# Questions on a minibinder for DNA adenine methylase

The target is DNA adenine methylase from Desulfofundulus thermocisternus.

Target sequence: MYKTYHAQAKEESPRPPVKWAGGKSQLIPRFEQLFPKREYTLYVEPFVGGGAVFFHLLPPRAVLIDSNDELINFYLVVRDNLEALLQDLRRHENTAEYYYRIRALEPGQLTPVERASRFLYLNKTGYNGLWRVNSRGQHNVPFGRYKNPKIVDEPNFRLVSGALKRAEIICDDFSRVLDCADRGAFVYL

Starting binder: MSSNDFFTEEEIKEIFEFVKELLKRKRRGLQIAVVINGKFIAAYITREDEDGNRVIEPKILEKEN

Predicted complex (target, then binder):
Amino acid sequence: MYKTYHAQAKEESPRPPVKWAGGKSQLIPRFEQLFPKREYTLYVEPFVGGGAVFFHLLPPRAVLIDSNDELINFYLVVRDNLEALLQDLRRHENTAEYYYRIRALEPGQLTPVERASRFLYLNKTGYNGLWRVNSRGQHNVPFGRYKNPKIVDEPNFRLVSGALKRAEIICDDFSRVLDCADRGAFVYL
Amino acid sequence: MSSNDFFTEEEIKEIFEFVKELLKRKRRGLQIAVVINGKFIAAYITREDEDGNRVIEPKILEKEN
């Protein structure tokens, strides 16, 4: 639970669409006090992860980078093909048998929309929202056994999709920053 | 190197070597915040002073970190 003394969440501000390791959202108000205070024209985040800082700042221009190709595909699909994703998400079931069947699918044999749908489903119904793969790249998080998991928050996902329109979204190593950070950039590592 | 895991000592070293390279290449107008394993580590600003000399302004972390 976030500790918010005198602030209320903006009803039309996007929130991170996935749970991600590191739990940065609750620390962002403290981190923001330490950020450099000069104006910038480009925001660059080479380990975007769950995007908590990006969605908090909502910069008008961004480059979002992560080496996790399933995560990056998810962001691209939310940005570029949200309605197909929302349609595909309606098929999922909250049972152990269905979870392990979906987990066992080979991502390379799925369309980008199906991969994004599977990614989000596993994120919201898997234990503690973990994203973890074995050495062969196979997802290995057990079923979370939540009673009524909220897999998709459609109003939030529309806000997220809109926010992502301003971002270049890249699956690459963090060193890609050298190619895209220029005068006027703020890089959050 | 993945955003969904704690960085190892070797990965942290690689990140700091990269920050050095980034600061070396960008003469002015770059701002960096470095957050590793859930901790705010450092911030930097590159700029030019009134005489055109390159300046890197590291920010000191809060004592409680």
């Amino acid at each position: 639970m976030y500790k918010t003394y005198h602030a209320q969440a903006k009803e039309e501000s996007p929130r991170p669409p996935v749970k991600w390791a590191g739990g940065k959202s609750q620390l962002i108000p403290r981190f923001e006090q330490l950020f450099p205070k000069r104006e910038y024209t480009l925001y660059v985040e080479p380990f975007v992860g769950g995007g908590a800082v990006f969605f908090h700042l909502l910069p008008p221009r961004a480059v979002l980078i992560d080496s996790n190709d399933e995560l990056i595909n998810f962001y691209l699909v939310v940005r570029d093909n949200l309605e197909a994703l929302l349609q595909d998400l309606r098929r999922h079931e909250n049972t152990a048998e269905y979870y392990y069947r979906i987990r066992a699918l080979e991502p390379g044999q799925l369309t980008p929309v199906e991969r994004a749908s599977r990614f989000l489903y596993l994120n919201k119904t898997g234990y503690n929202g973990l994203w973890r793969v074995n050495s062969r790249g196979q997802h290995n998080v057990p079923f979370g056994r939540y009673k009524n998991p909220k897999i998709v928050d459609e109003p939030n996902f529309r806000l997220v999709s809109g926010a992502l329109k301003r971002a270049e979204i890249i699956c690459d190593d963090f060193s890609r920053v050298l190619d895209c950070a220029d005068r006027g950039a703020f890089v959050y590592l | 190197m993945s955003s969904n895991d704690f960085f190892t000592e070797e990965e942290i070293k690689e990140i700091f070597e990269f920050v050095k390279e980034l600061l070396k290449r960008k003469r002015r107008g770059l701002q960096i915040a470095v957050v590793i394993n859930g901790k705010f580590i450092a911030a930097y600003i590159t700029r030019e002073d009134e005489d055109g000399n390159r300046v890197i302004e590291p920010k000191i972390l809060e004592k409680e970190n």

Every structure and binding effect described here is computed, not measured.

## The paired strands and the N-terminal loop

Q: Would A33M/F40P be considered an affinity-maturing change?

A: No, predicted affinity stays flat, and the starting design remains the running best. Binder position 33 lies on the first strand, which pairs with the backbone of target Val187 and Leu189. Methionine keeps alanine's contacts and also reaches target Phe31, Leu34 and Tyr188. On the second strand, however, binder Pro40 loses target Phe35, and its neighbours release target Pro36. Gains and losses may cancel.

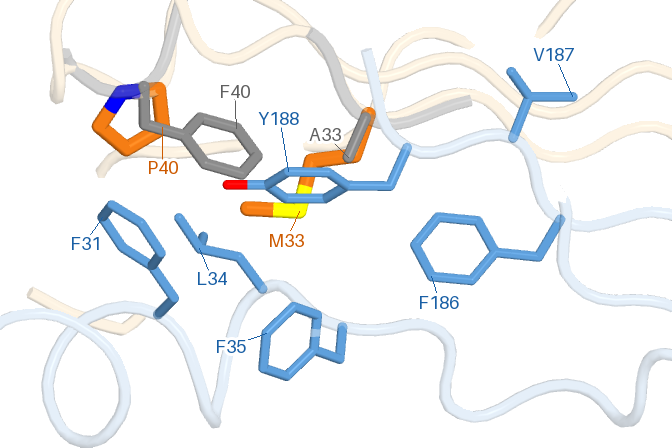
A33M/F40P, with old side chains gray and new ones orange, beside target Phe31, Leu34, Phe35 and Tyr188 in blue. Here and below, any dashes link polar atoms that lie close in one sampled model; the discussion ignores those that don't recur across predictions.

Q: Does the binder bind the target better with M1L/R28D?

A: No, it is predicted to bind about the same, and the mutant is not kept. Binder Leu1, hydrophobic like methionine, still rests on target Phe47 and Phe174. Binder loop residue 28, which only grazed target Arg183, now forms a salt bridge with it, while binder Asn4 loses its hydrogen bond to target Trp131.

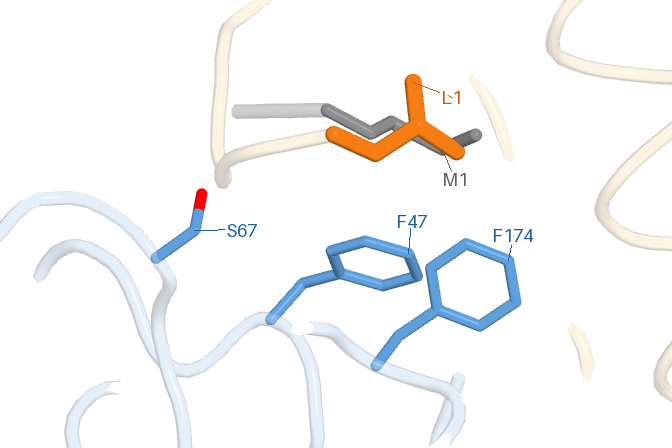
M1L beside target Phe47, Ser67 and Phe174.

Q: What happens to affinity when K26V/I32F is introduced?

A: Predicted affinity falls. Binder loop position 26 stays at the fringe of the interface, while Phe32 on the first strand packs against target Val187, which isoleucine only brushed. These contacts do not explain the decline.

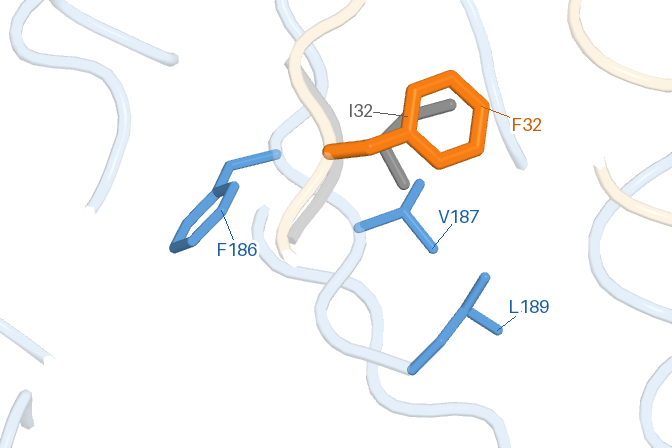
I32F beside target Phe186, Val187 and Leu189.

Q: Is S3D/N4E/E21A/R28N a better binder, a worse one, or equivalent?

A: A far worse binder by prediction, with no reliable placement on the target. In the running best, binder Ser3 hydrogen-bonds to target Trp20, Asp66 and Gly49, and binder Asn4 leans on target Trp20; binder positions 21 and 28 hardly participate. New negative charge near target Asp66 may be repelled, though no mutation is tested alone.

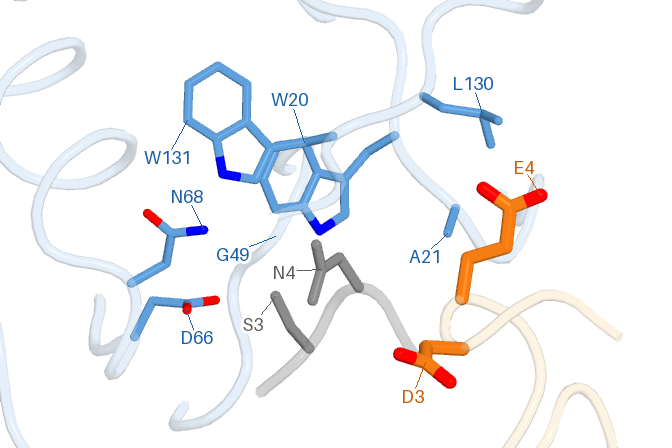
S3D/N4E laid onto the earlier design's pose, near target Trp20, Gly49, Asp66 and Trp131.

Q: How does F7L/E21K/A33E/E62L compare with the running best?

A: It is expected to underperform by a wide margin. Binder Glu33 keeps the strand pairing but loses target Phe35, and a charge among aromatic rings is plausibly costly. Binder Leu7 also gives up phenylalanine's contact with target Phe47. Binder Lys21 settles against target Leu178, while position 62 of the binder stays uninvolved.

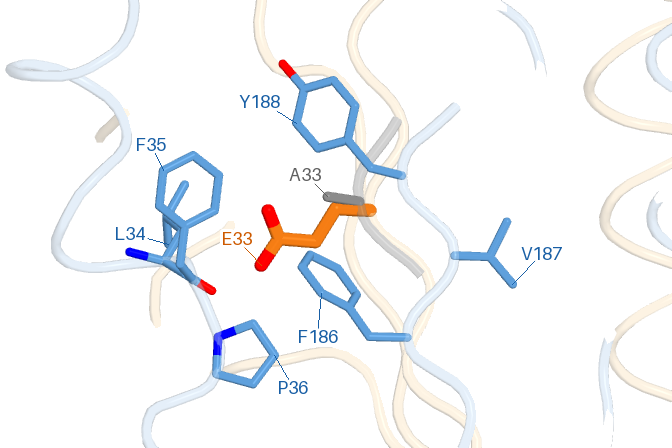
A33E among target Phe35, Phe186 and Tyr188.

## The hydrophobic faces of the sheet and helix

Q: How does M1V/V35Y/G38Y/I45Q bind relative to the running best?

A: It is predicted to bind far more weakly, and its placement is uncertain. Binder Val35 normally fits against target Phe31 and Tyr188, with binder Gly38 skimming Phe31, so tyrosines may crowd this spot. The mutant also replaces binder Met1 and Ile45, both packing residues, leaving the cause open.

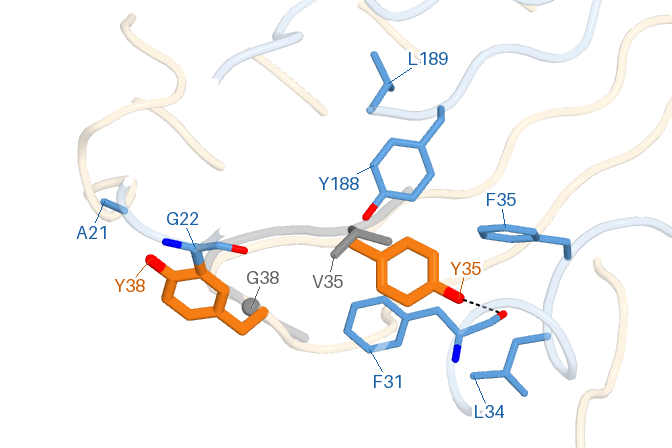
V35Y/G38Y near target Phe31, Tyr188 and Leu189.

Q: Would I15W/I45Q mature affinity?

A: No, it sharply erodes computed affinity, and no dependable complex emerges. Binder Ile15, on the helix, ordinarily meets target Phe47, and binder Ile45 covers target Pro36 and Arg38. Tryptophan may be too bulky, glutamine too polar, or both.

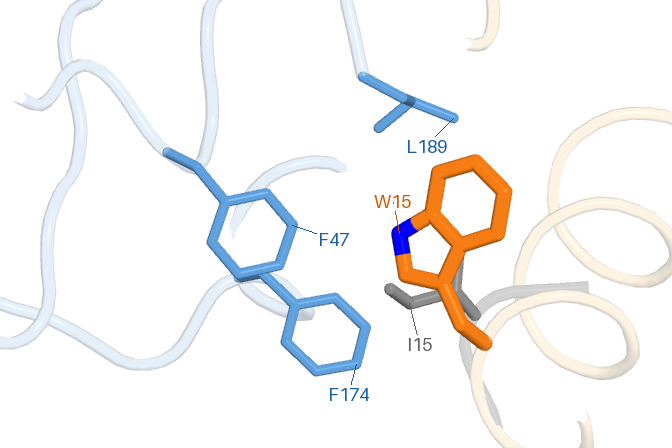
I15W beside target Phe47, Phe174 and Leu189.

Q: Does the binder do better with F18Y/K26R/Q31A/A33I?

A: No, modelled binding is far worse, with no trustworthy bound structure. Alanine removes the binder Gln31 side chain that reached target Pro36, Arg38 and Glu39. Branched binder Ile33 may fit poorly against target Phe35 and Phe186, and binder Tyr18 brings a hydroxyl to the greasy patch around target Phe174. Binder position 26 is peripheral, but the effects cannot be separated.

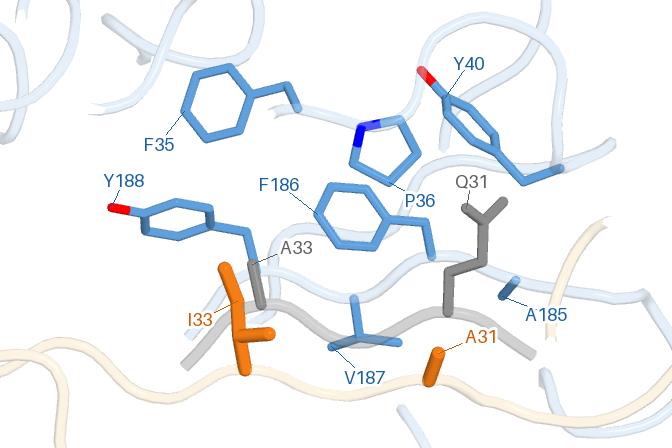
Q31A/A33I near target Phe35, Pro36 and Phe186.

Q: What does I15E/I32T/V34I/F40L do to affinity?

A: Predicted affinity falls steeply, and the binder cannot be placed with confidence. Binder Glu15 puts a charge where isoleucine met target Phe47, and binder Leu40 removes a ring that lay against target Phe31, Leu34 and Phe35. Either could hurt. Binder positions 32 and 34 had only glancing contacts, though they might support the fold.

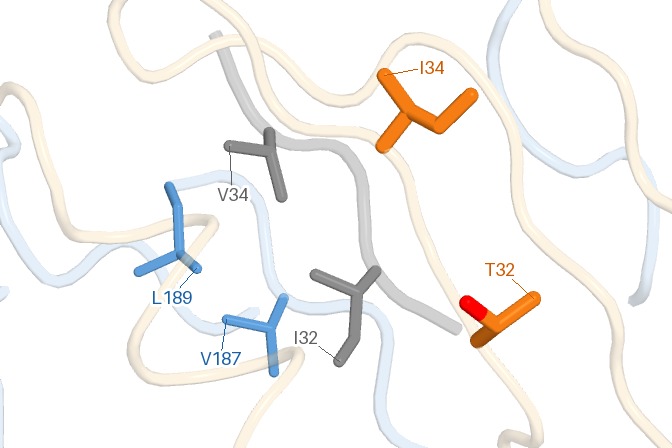
I32T/V34I laid onto the earlier design's pose, near target Val187 and Leu189.

Q: Is I32A/Y44K better, worse, or equivalent?

A: It is a far worse binder in the prediction, without a settled position on the target. Binder strand residues Ile32 and Tyr44 scarcely reach the target, so direct contacts offer little explanation. Losing these large side chains may instead weaken the binder's own core.

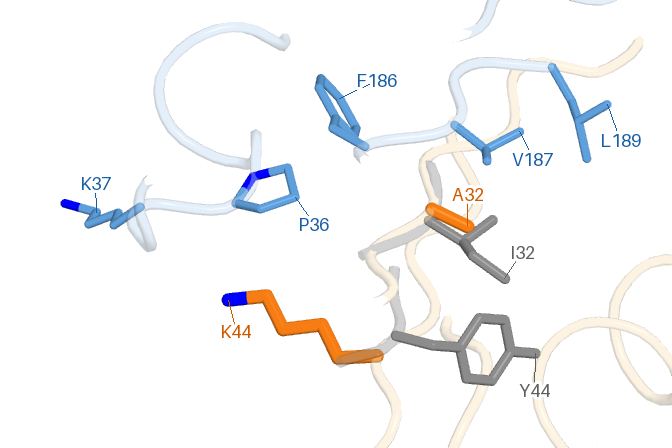
I32A/Y44K near target Pro36, Val187 and Leu189.

## The helix and the loop that follows it

Q: How does F18V/R28D fare against the running best?

A: It is predicted to outperform it and becomes the new running best. The smaller binder Val18 keeps target Phe174, Ser175 and Leu178 but releases Val177. Binder Ile15 takes over from Glu14 against target Phe174, and binder Arg25 gains a hydrogen bond to the backbone of target Leu178, suggesting that the helix seats better. Binder Asp28 only grazes target Arg183. Since R28D brought no gain alongside M1L, F18V is the likelier contributor, though it is not isolated.

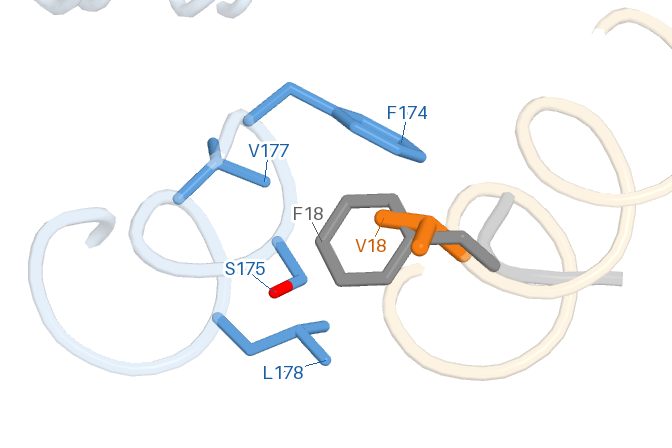
F18V beside target Phe174, Ser175, Val177 and Leu178.

Q: How does V18M/R25F bind compared with this running best?

A: More weakly, by prediction. Binder Met18 regains target Val177, but binder Ile15 leaves target Phe174, and binder Phe25 cannot make arginine's hydrogen bond to target Leu178. Undoing those recently gained contacts may explain the drop.

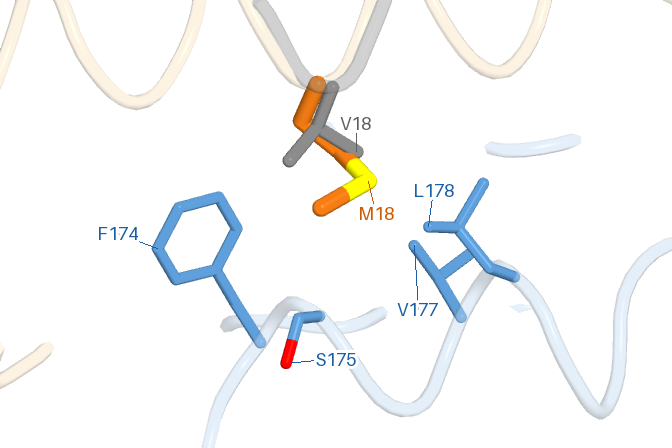
V18M beside target Phe174, Val177 and Leu178.

## The aromatic patch and the flanking loops

Q: Would E21R/A33M/A43K/R54I count as affinity-maturing?

A: Yes, it matures predicted affinity, and all four mutations carry forward. Binder Met33 again extends to target Phe31, Leu34 and Tyr188, this time with binder Phe40 retained. Binder Lys43 trades alanine's packing against target Pro36 for a hydrogen bond to the backbone of target Leu34. Binder Arg21 stays on target Leu178, binder Ile54 makes no lasting contact, and binder Gln31 lets go of target Arg38 and Glu39. Fuller hydrophobic packing and the new bond plausibly both help.

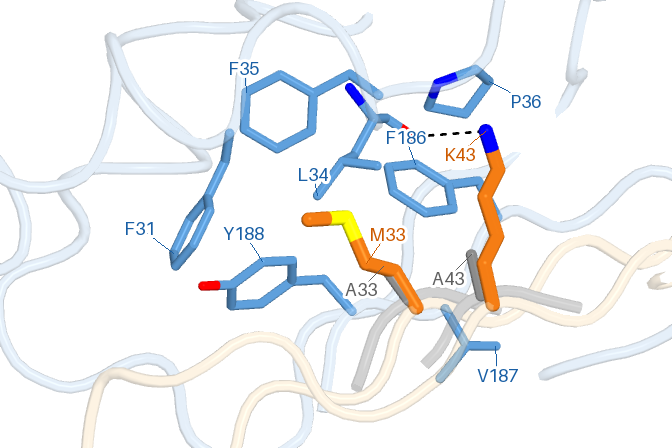
A33M/A43K among target Phe31, Leu34, Phe35, Pro36 and Tyr188.

Q: Does the binder bind better with N4K/R25F/R27N/R47P?

A: No, predicted binding is worse. Binder Lys4 slips off target Trp20, binder Phe25 again loses target Leu178, and binder Asn27 forfeits a salt bridge with target Asp182. Binder Pro47 removes a like charge near target Arg38, but proline suits strands poorly. New hydrogen bonds from the binder's N-terminal loop apparently do not compensate.

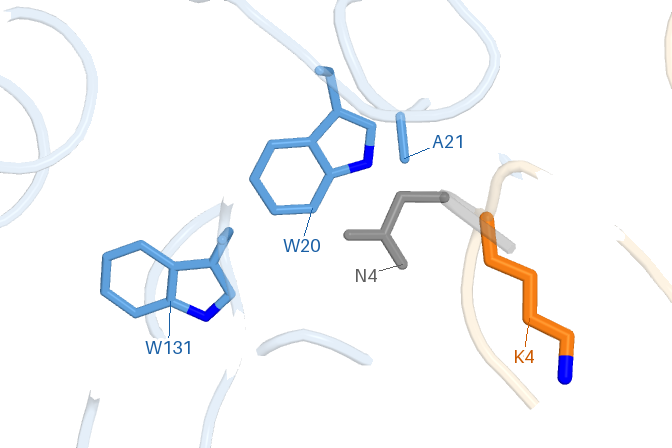
N4K near target Trp20, Ala21 and Trp131.

Q: What happens to affinity with D28L/L30M?

A: Computed affinity holds steady, so the running best stands. Binder position 28 bonds to target Gly184 through its backbone, which leucine preserves. Binder position 30 merely shifts its packing from target Ala185 to Asp182.

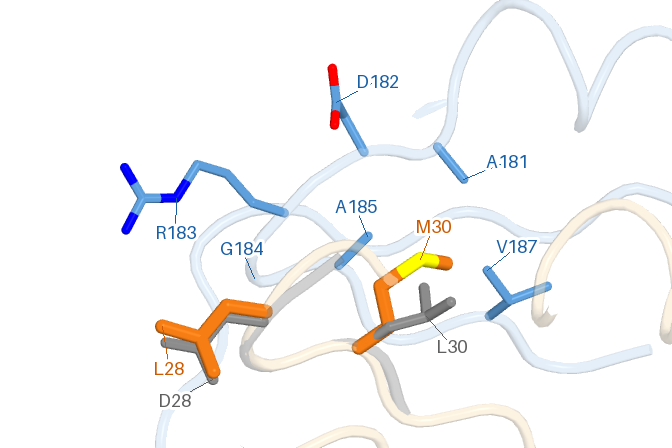
D28L/L30M beside target Asp182, Gly184 and Ala185.

## The whole interface

The overall best carries F18V/E21R/R28D/A33M/A43K/R54I and is predicted to bind far better than the start, with a confidently modelled interface.

Final binder: MSSNDFFTEEEIKEIFEVVKRLLKRKRDGLQIMVVINGKFIAKYITREDEDGNIVIEPKILEKEN

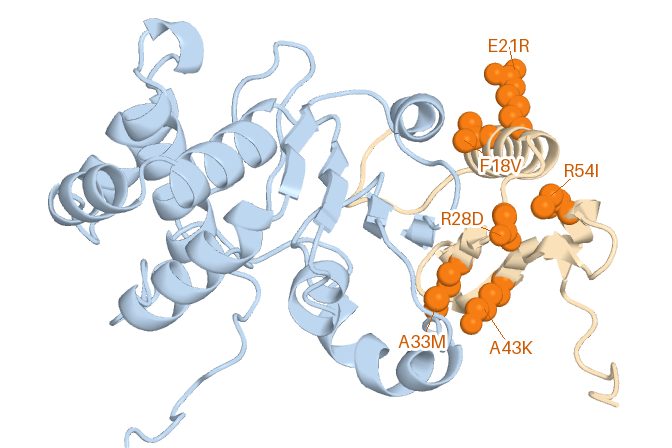
The final complex, with the target pale blue, the binder pale orange and side chains that differ from the start as orange spheres.

Q: What does this target want from a binder?

A: The predictions favor a binder strand, through positions 31, 33 and 35, paired with the backbone of target Ala185, Val187 and Leu189. Flexible, hydrophobic binder Met33 and compact Val35 fill the adjoining aromatic patch, while binder Phe40 and Lys43 hold target Leu34.

On the binder helix, they favor aliphatic Ile15, Val18 and Leu22 against target Phe47, Phe174 and Leu178. Polar anchors complete the site: binder Ser3 to target Trp20 and Asp66, binder Arg25 to the backbone of target Leu178, and binder Arg27 to target Asp182.

Because mutations came in groups, the warnings are tentative. The predictions disfavor binders with acids at positions 3, 4, 15 or 33, bulky rings at 15, 25, 35 or 38, or replacements for Ile32, Tyr44 or Ile45.